# Reading the interface between a minibinder and an FtsJ-domain methyltransferase

The target is a ribosomal RNA methyltransferase FtsJ domain-containing protein from Planctomycetota: MNFVGRGGQKLAHALSTFSISPAGLTCADLGCNVGGFSDCLLQHGAARVYAVDTGYGALAWKLRNDPRIVVMERTNALHAAPPEPVDLVVIDLGWTPQRHAIPAALTWLKPSGRIISLIKPHYEIHKSESATLLHAGVLADPDAQRIVDRVVAELPSLGVEVRGLTRSPIAGGASKGNKKGNAEWLVHLQPLPPPPTPSPTLPHPTTSNSPSP

The starting binder has 73 residues and four helices: EMTLGDAFFDLASELEKKYGVSSDDLAAFEKLVYSDDVSLKEKAKVFKDFFKKHGLDKKVKARMDFFINFFLN

Predicted complex (target, then binder):
Amino acid sequence: MNFVGRGGQKLAHALSTFSISPAGLTCADLGCNVGGFSDCLLQHGAARVYAVDTGYGALAWKLRNDPRIVVMERTNALHAAPPEPVDLVVIDLGWTPQRHAIPAALTWLKPSGRIISLIKPHYEIHKSESATLLHAGVLADPDAQRIVDRVVAELPSLGVEVRGLTRSPIAGGASKGNKKGNAEWLVHLQPLPPPPTPSPTLPHPTTSNSPSP
Amino acid sequence: EMTLGDAFFDLASELEKKYGVSSDDLAAFEKLVYSDDVSLKEKAKVFKDFFKKHGLDKKVKARMDFFINFFLN
């Protein structure tokens, strides 16, 4: 399949790896840019795609003219009001960390829905470690893997279950010339069910020595 | 603990709120700097033009220089 830009191939790999079909689904593309993820969703049979982006004019013309696309340019995905609950949210929000992107995605999602998010470990490193880990703006593969594992370990605290993780077949941030790009991953998430209602009759047994926070 | 993404997020917010950079200009800048399809030479020009267009002071420039070095080195 040929997609607009390079992003479509990243999502196609994730759909195949995670065995997710967007056919007949309502989807949101958070950070659509030229529309690579949206194009991938449409070519896999999505019924509707909300193409959300802070920018203006980047979305490819063929996608603007597709009746299945709802163009939501000049829209900040972190604060947008979803037009309706969706079945699948796909995320590529540039340097926005997962800890901001995932809660925003959850506001779009049906309880039974799924998230596929592009993880960029070079944006997830701590500022204090950047001088040690970055070499000409590039995070070496072993360090990238370690940072991805750290990010993934933190994701459940955002109200999601991690269902799968795959390395992107395409590095991000590469430009012409000698510079290598940065490794990227795609993660498959589902919302956690709400926590059970606490029992009103049973305080924690006397076995705990920990003070309350 | 602040990630590089958090540092970019904070700078973007300050440019919009304190320095009056429009949301459209900020989004356009971010897309060019972030793009896989823009050469390092073109990205350097994008940074230079953005600084000139918005008349950014030395304190903002120093923070932008950090991110310029990240993207261009």

The target site is made largely of loops, with the aromatic rings of Trp95 and Tyr123 among charged residues such as Arg6, Asp53, Arg74 and Arg99. The binder's first few residues form backbone hydrogen bonds with target Tyr123, Ile125 and Lys127, while its helices supply side-chain contacts.

All structures here are computed, and every effect on binding is an estimate that no experiment has tested. Each candidate is compared with the baseline, the best design up to that point.

## 1. What do D6E and E30Q do together?

Binder Asp6, in helix 1, forms a salt bridge with target Arg99 and a hydrogen bond to His100. Binder Glu30, in helix 2, rests against target Trp95. The candidate matches the baseline in silico and is not kept. Glu6 preserves both polar links and reaches target Pro97, while Gln30 still meets Trp95, suggesting that this contact needs no charge.

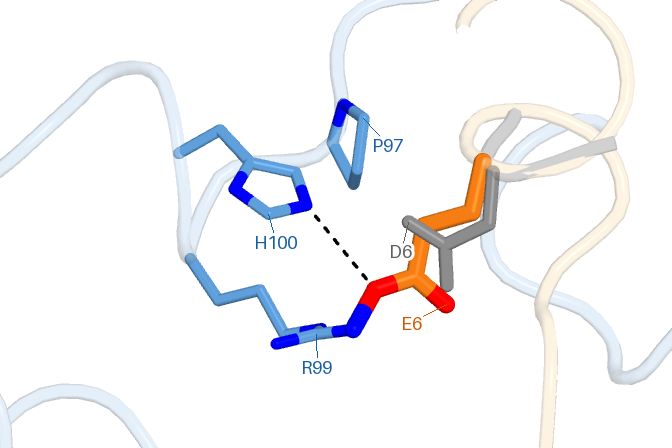
D6E beside target Pro97, Arg99 and His100, with the old side chain gray, the new one orange and target residues blue. Throughout, dashed lines are the polar contacts of just the one model drawn; the text follows the consensus of the predictions, so the two can differ.

## 2. How does F9Y fare with E30D?

Binder Phe9, in helix 1, touches target Leu78, and binder Glu30 touches target Trp95. The computed ranking hardly moves, so the baseline stays. Tyr9 keeps the Leu78 contact, whereas the shorter Asp30 only grazes Trp95. Binder Val33 now meets that ring, which may compensate.

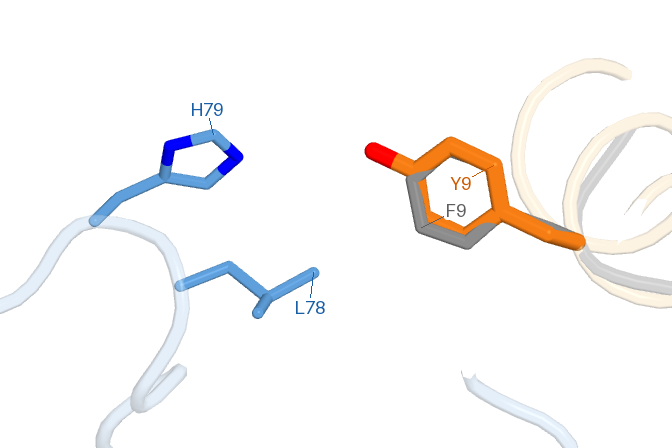
F9Y with target Leu78 and His79.

## 3. What follows from F70L?

Binder Phe70, in helix 4, lies against target His122, Tyr123 and Leu134. Leucine performs about as well in silico and is not adopted. It retains only Leu134, while binder Phe66 picks up target Lys127. An aromatic ring appears dispensable here.

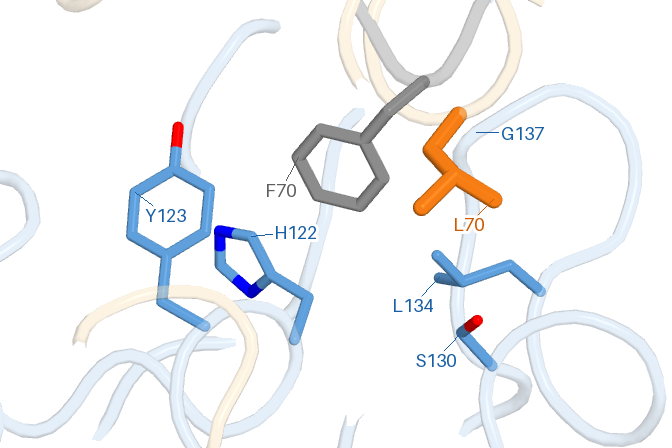
F70L among target His122, Tyr123, Ser130, Leu134 and Gly137.

## 4. What happens with A27L?

Binder Ala27, in helix 2, sets its methyl group against target Thr54. This candidate underperforms the baseline in silico and is dropped. The model cannot place it reliably, so its contacts offer no explanation. Too little room for leucine is one possibility.

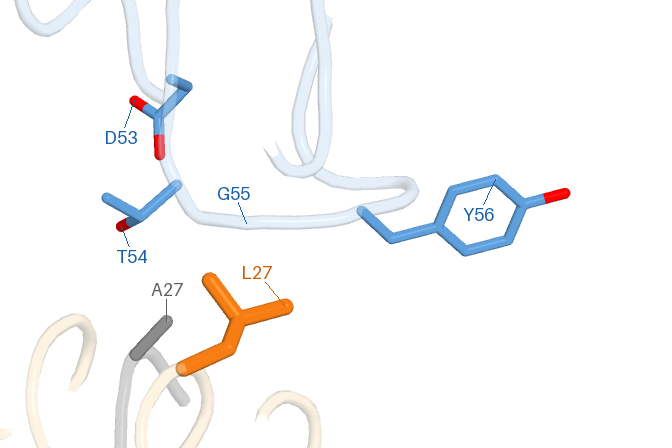
A27L near target Asp53, Thr54, Gly55 and Tyr56.

## 5. What is the effect of K31A?

Binder Lys31, in helix 2, pairs its positive charge with target Asp53. In silico the replacement comes out about level, leaving the baseline in place. Ala31 has no lasting contact with the target, so the salt bridge seems to add little, as is common when water competes for both charges.

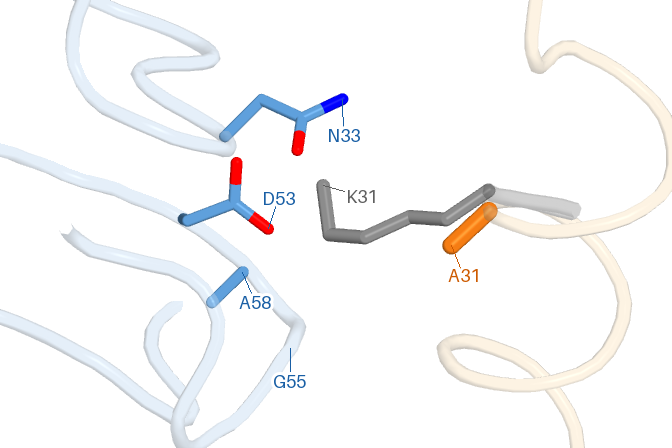
K31A with target Asn33, Asp53, Gly55 and Ala58.

## 6. What does V33T change?

Binder Val33, in helix 2, has no consistent target contact in the baseline. The candidate outperforms that design in silico, and V33T is carried forward. Thr33 both touches and hydrogen-bonds to target Trp95, and binder Phe67 also settles against that ring. Threonine is close to valine in shape, so the likely benefit is a polar partner for the tryptophan without added bulk.

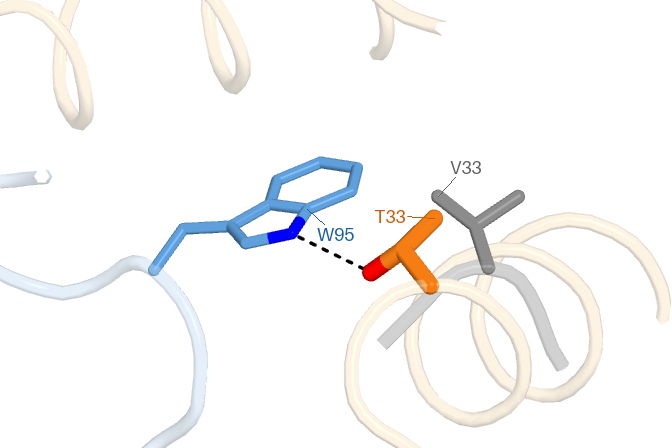
V33T beside target Trp95.

## 7. How does D24W compare?

Binder Asp24, in helix 2, makes a salt bridge with target Arg74. The prediction is roughly a tie, and aspartate stays. Trp24 lies against target Tyr56 and Arg74, while binder Phe9 shifts from target Trp95 and Thr96 to Leu78. The new packing may simply balance what is given up.

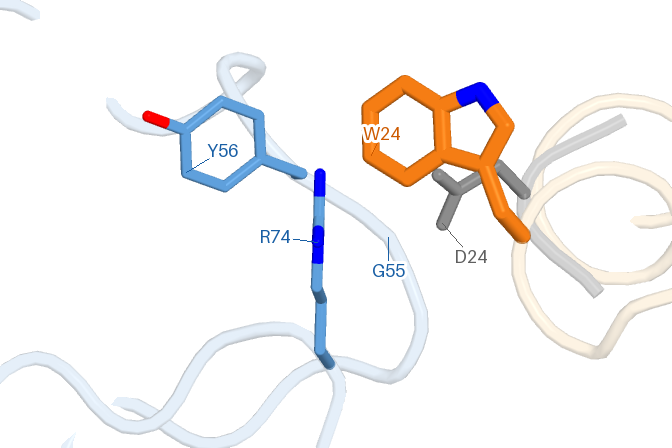
D24W near target Gly55, Tyr56 and Arg74.

## 8. Where does E30L rank?

Binder Glu30 leans on target Trp95. With leucine there, the design underperforms in silico and is set aside. Leu30 makes no stable target contact, binder Thr33 stops packing against Trp95, and binder Lys31 loses its salt bridge. Since glutamine and aspartate are tolerated in earlier pairs, this position may prefer a polar side chain despite its aromatic neighbor.

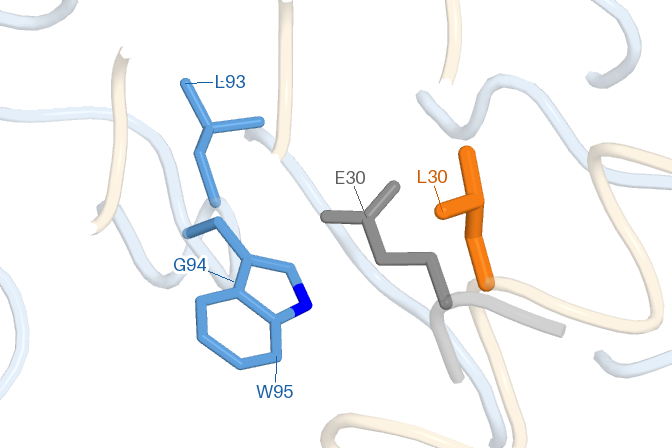
E30L alongside target Leu93, Gly94 and Trp95.

## 9. What comes of L40N?

Binder Leu40, in helix 3, contacts target Ser175 and Asn178. In silico, asparagine outperforms leucine, and L40N joins the baseline. Asn40 hydrogen-bonds to the backbone of target Ala136, in a different loop. Binder Lys31 also gains a hydrogen bond to target Asn33, and binder Tyr34 meets target Tyr123. An amide probably suits exposed loop backbone, whose polar groups a leucine side chain cannot satisfy.

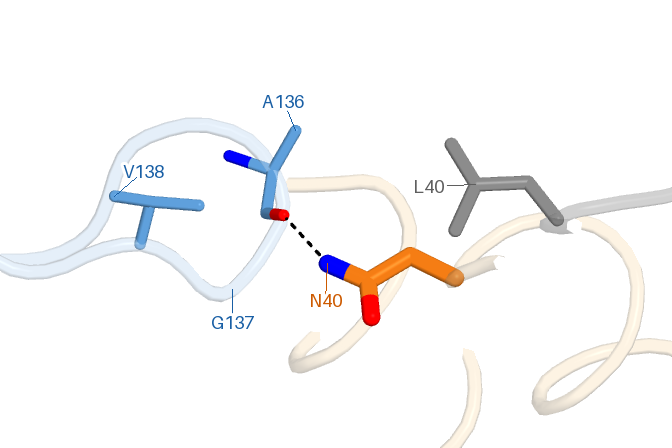
L40N near target Ala136, Gly137 and Val138, with the old binder laid onto the new pose.

## 10. How do K31T and F70T fare together?

Binder Lys31 bonds with target Asn33 and Asp53. Binder Phe70 now touches target Trp95, Tyr123 and Leu134 and shares a backbone hydrogen bond with Gly137. The pair underperforms in silico, and neither is retained. Thr31 only brushes Asn33, Thr70 keeps just the backbone bond, and binder Asp6 and Asn40 lose hydrogen bonds. These losses may add up, but neither replacement can be singled out.

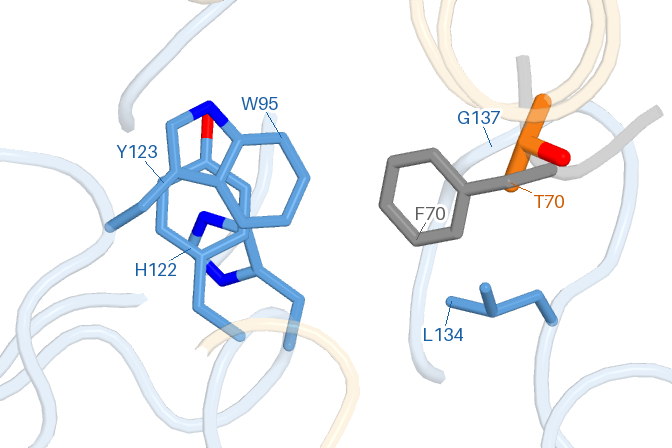
F70T with target Trp95, His122, Tyr123, Leu134 and Gly137.

## 11. What happens when F67M accompanies F70W?

In binder helix 4, Phe67 and Phe70 both touch target Trp95, and Phe70 also meets Tyr123, Leu134 and Gly137. The candidate underperforms by a wide margin in silico, so the baseline holds. Met67 has no steady hold on the target, while Trp70 keeps the other contacts but trades Trp95 for target His122. Reduced packing around Trp95 is a plausible cause, and either replacement could contribute.

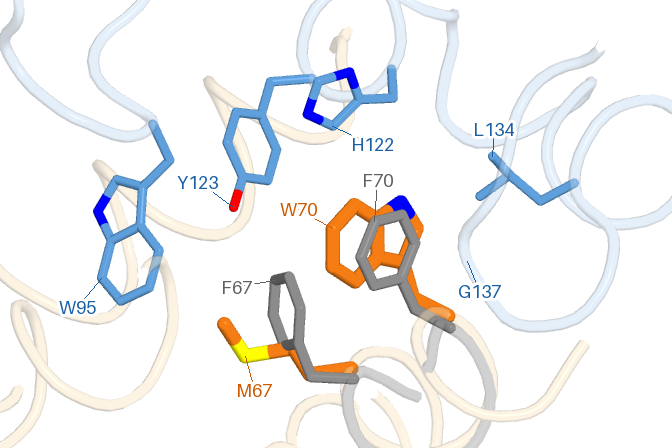
F70W and F67M among target Trp95, His122, Tyr123, Leu134 and Gly137.

## 12. What do Y34S and F70V do as a pair?

Binder Tyr34, in helix 2, contacts target Gly94, Trp95 and Tyr123, and binder Phe70 packs against the same rings and Leu134. This candidate outperforms the baseline in silico, and both replacements are kept. Ser34 retains the tyrosine's partners, while Val70 holds only the backbone bond to target Gly137. No new contact explains the gain. Smaller side chains might ease crowding, but their separate effects are unknown.

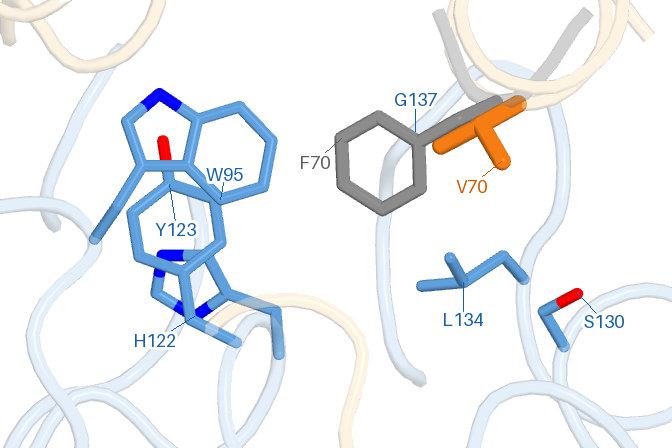
F70V near target Trp95, His122, Tyr123, Ser130, Leu134 and Gly137.

## 13. What does D6E do alone?

Binder Asp6 still engages target Arg99 and His100. Glutamate is on a par with it in silico and is not carried forward. Glu6 keeps both links and adds packing against target Pro97 and His100. Either acid seems to serve, and extra contacts need not improve predicted binding.

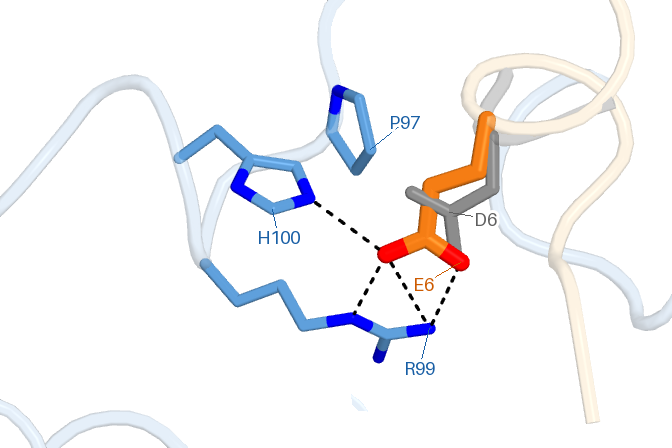
D6E with target Pro97, Arg99 and His100.

## 14. How does the design respond to D36G?

Binder Asp36, in a loop, forms a salt bridge with target Lys10, touches Gly172 and hydrogen-bonds to the Gly173 backbone, while sitting near the negative Glu184. The computed result is essentially unchanged, and Asp36 remains. Gly36 bonds to Gly173 through its own backbone, and binder Asp37 pairs with target Arg6. Losing an attraction and a repulsion together may even out.

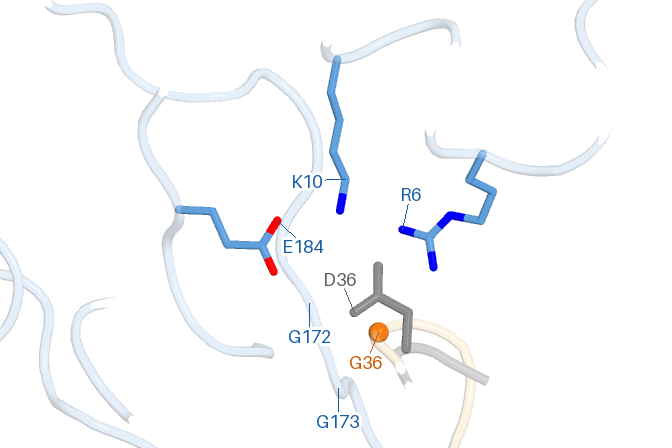
D36G amid target Arg6, Lys10, Gly172, Gly173 and Glu184.

## 15. What is the outcome of K43Y?

Binder Lys43, in helix 3, only skims target Tyr123. Tyrosine greatly underperforms it in silico and is discarded. Tyr43 finds no regular partner on the target, so the contacts leave the large drop unexplained. Lysine's charge or flexibility may matter, or the ring may fit poorly.

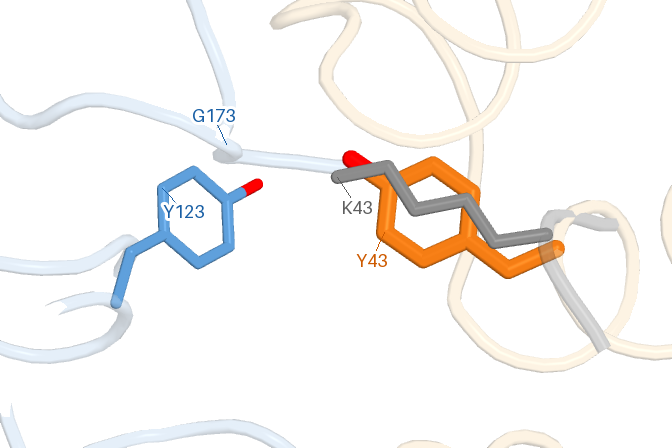
K43Y near target Tyr123 and Gly173.

## 16. Where does F9L leave the design?

Binder Phe9 rests on target Trp95 and Thr96 in this baseline. The leucine candidate outperforms it in silico and becomes the new baseline. Leu9 touches only Thr96, so added contact is not the reason. Given that tyrosine brings no gain in an earlier pair, a smaller aliphatic group may sit here more comfortably than a ring.

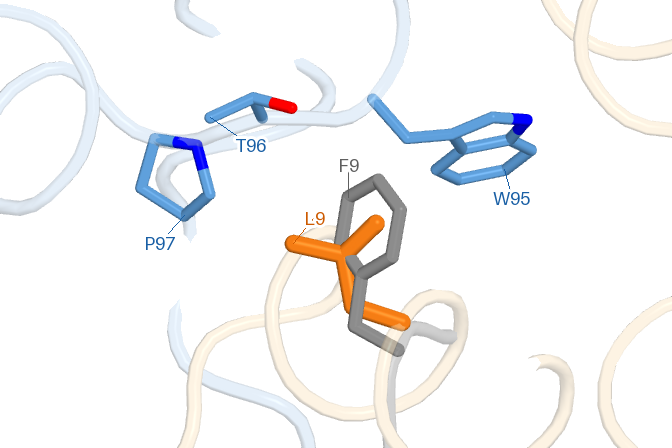
F9L beside target Trp95, Thr96 and Pro97.

## 17. What results from F67K?

Binder Phe67 lies against target Trp95. In silico the candidate underperforms heavily, and phenylalanine stays. Lys67 makes no persistent target contact. Trp95 also loses its hydrogen bond with binder Thr33 and its packing with Phe71, although binder Phe29 and Glu30 move in. Phe67 probably helps organize this cluster, a reading that also fits the result of the pair containing F67M.

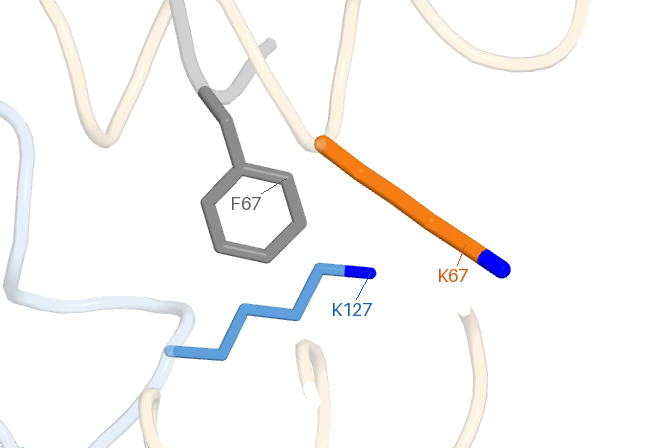
F67K with target Lys127, the old binder superimposed on the new pose.

## 18. How does F8E combine with K31F?

Binder Phe8, in helix 1, touches target Trp95, and binder Lys31 bonds with target Asn33 and Asp53. Together the replacements underperform severely in silico and are not kept. Glu8 still meets Trp95, while Phe31 touches Asn33 without either polar link. Placing a charge against the tryptophan may be costly, but the ring at position 31 could also be responsible.

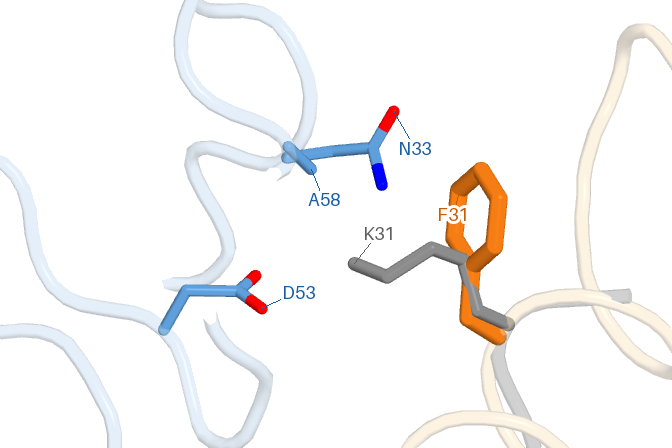
K31F beside target Asn33, Asp53 and Ala58.

## Which design ranks highest?

Candidate 16, carrying F9L, V33T, Y34S, L40N and F70V, is the best of the series. It far outperforms the starting binder in silico, and its interface is predicted with confidence.

Its sequence is: EMTLGDAFLDLASELEKKYGVSSDDLAAFEKLTSSDDVSNKEKAKVFKDFFKKHGLDKKVKARMDFFINVFLN

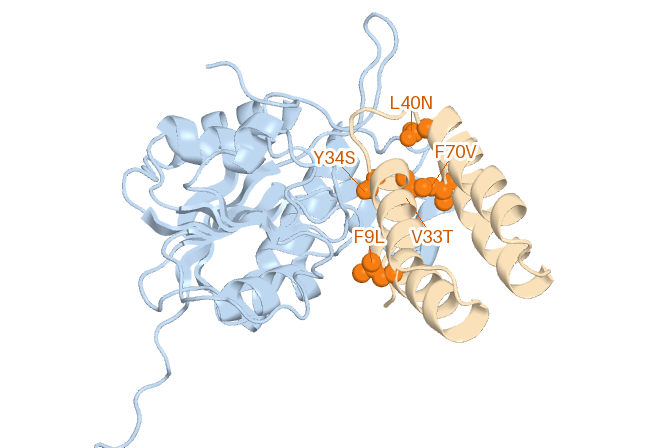
The whole final complex, with the target pale blue, the binder pale orange and side chains that differ from the start as orange spheres.

## What does this target want from a binder?

The predictions favor a binder that surrounds target Trp95 with the rings of Phe8, Phe67 and Phe71 and offers it a small hydrogen-bonding partner, Thr33. Single replacements support Phe67 and Thr33, while the case for the other rings rests mainly on modeled contacts. Backbone hydrogen bonds from the binder's N-terminus to target Tyr123, Ile125 and Lys127 remain in the best design.

Elsewhere on the binder, the models favor leucine at 9, asparagine at 40 facing target backbone, and serine at 34 together with valine at 70. Either acid works at 6, and polar residues suit 30. The salt bridges from 24, 31 and 36 can each be given up with little predicted change.

The predictions argue against leucine at binder positions 27 and 30, tyrosine in place of Lys43, and lysine in place of Phe67. They also disfavor K31T with F70T, F67M with F70W, and F8E with K31F. Overall, they favor preserving the aromatic cluster around target Trp95 and placing compact, often polar, side chains around it.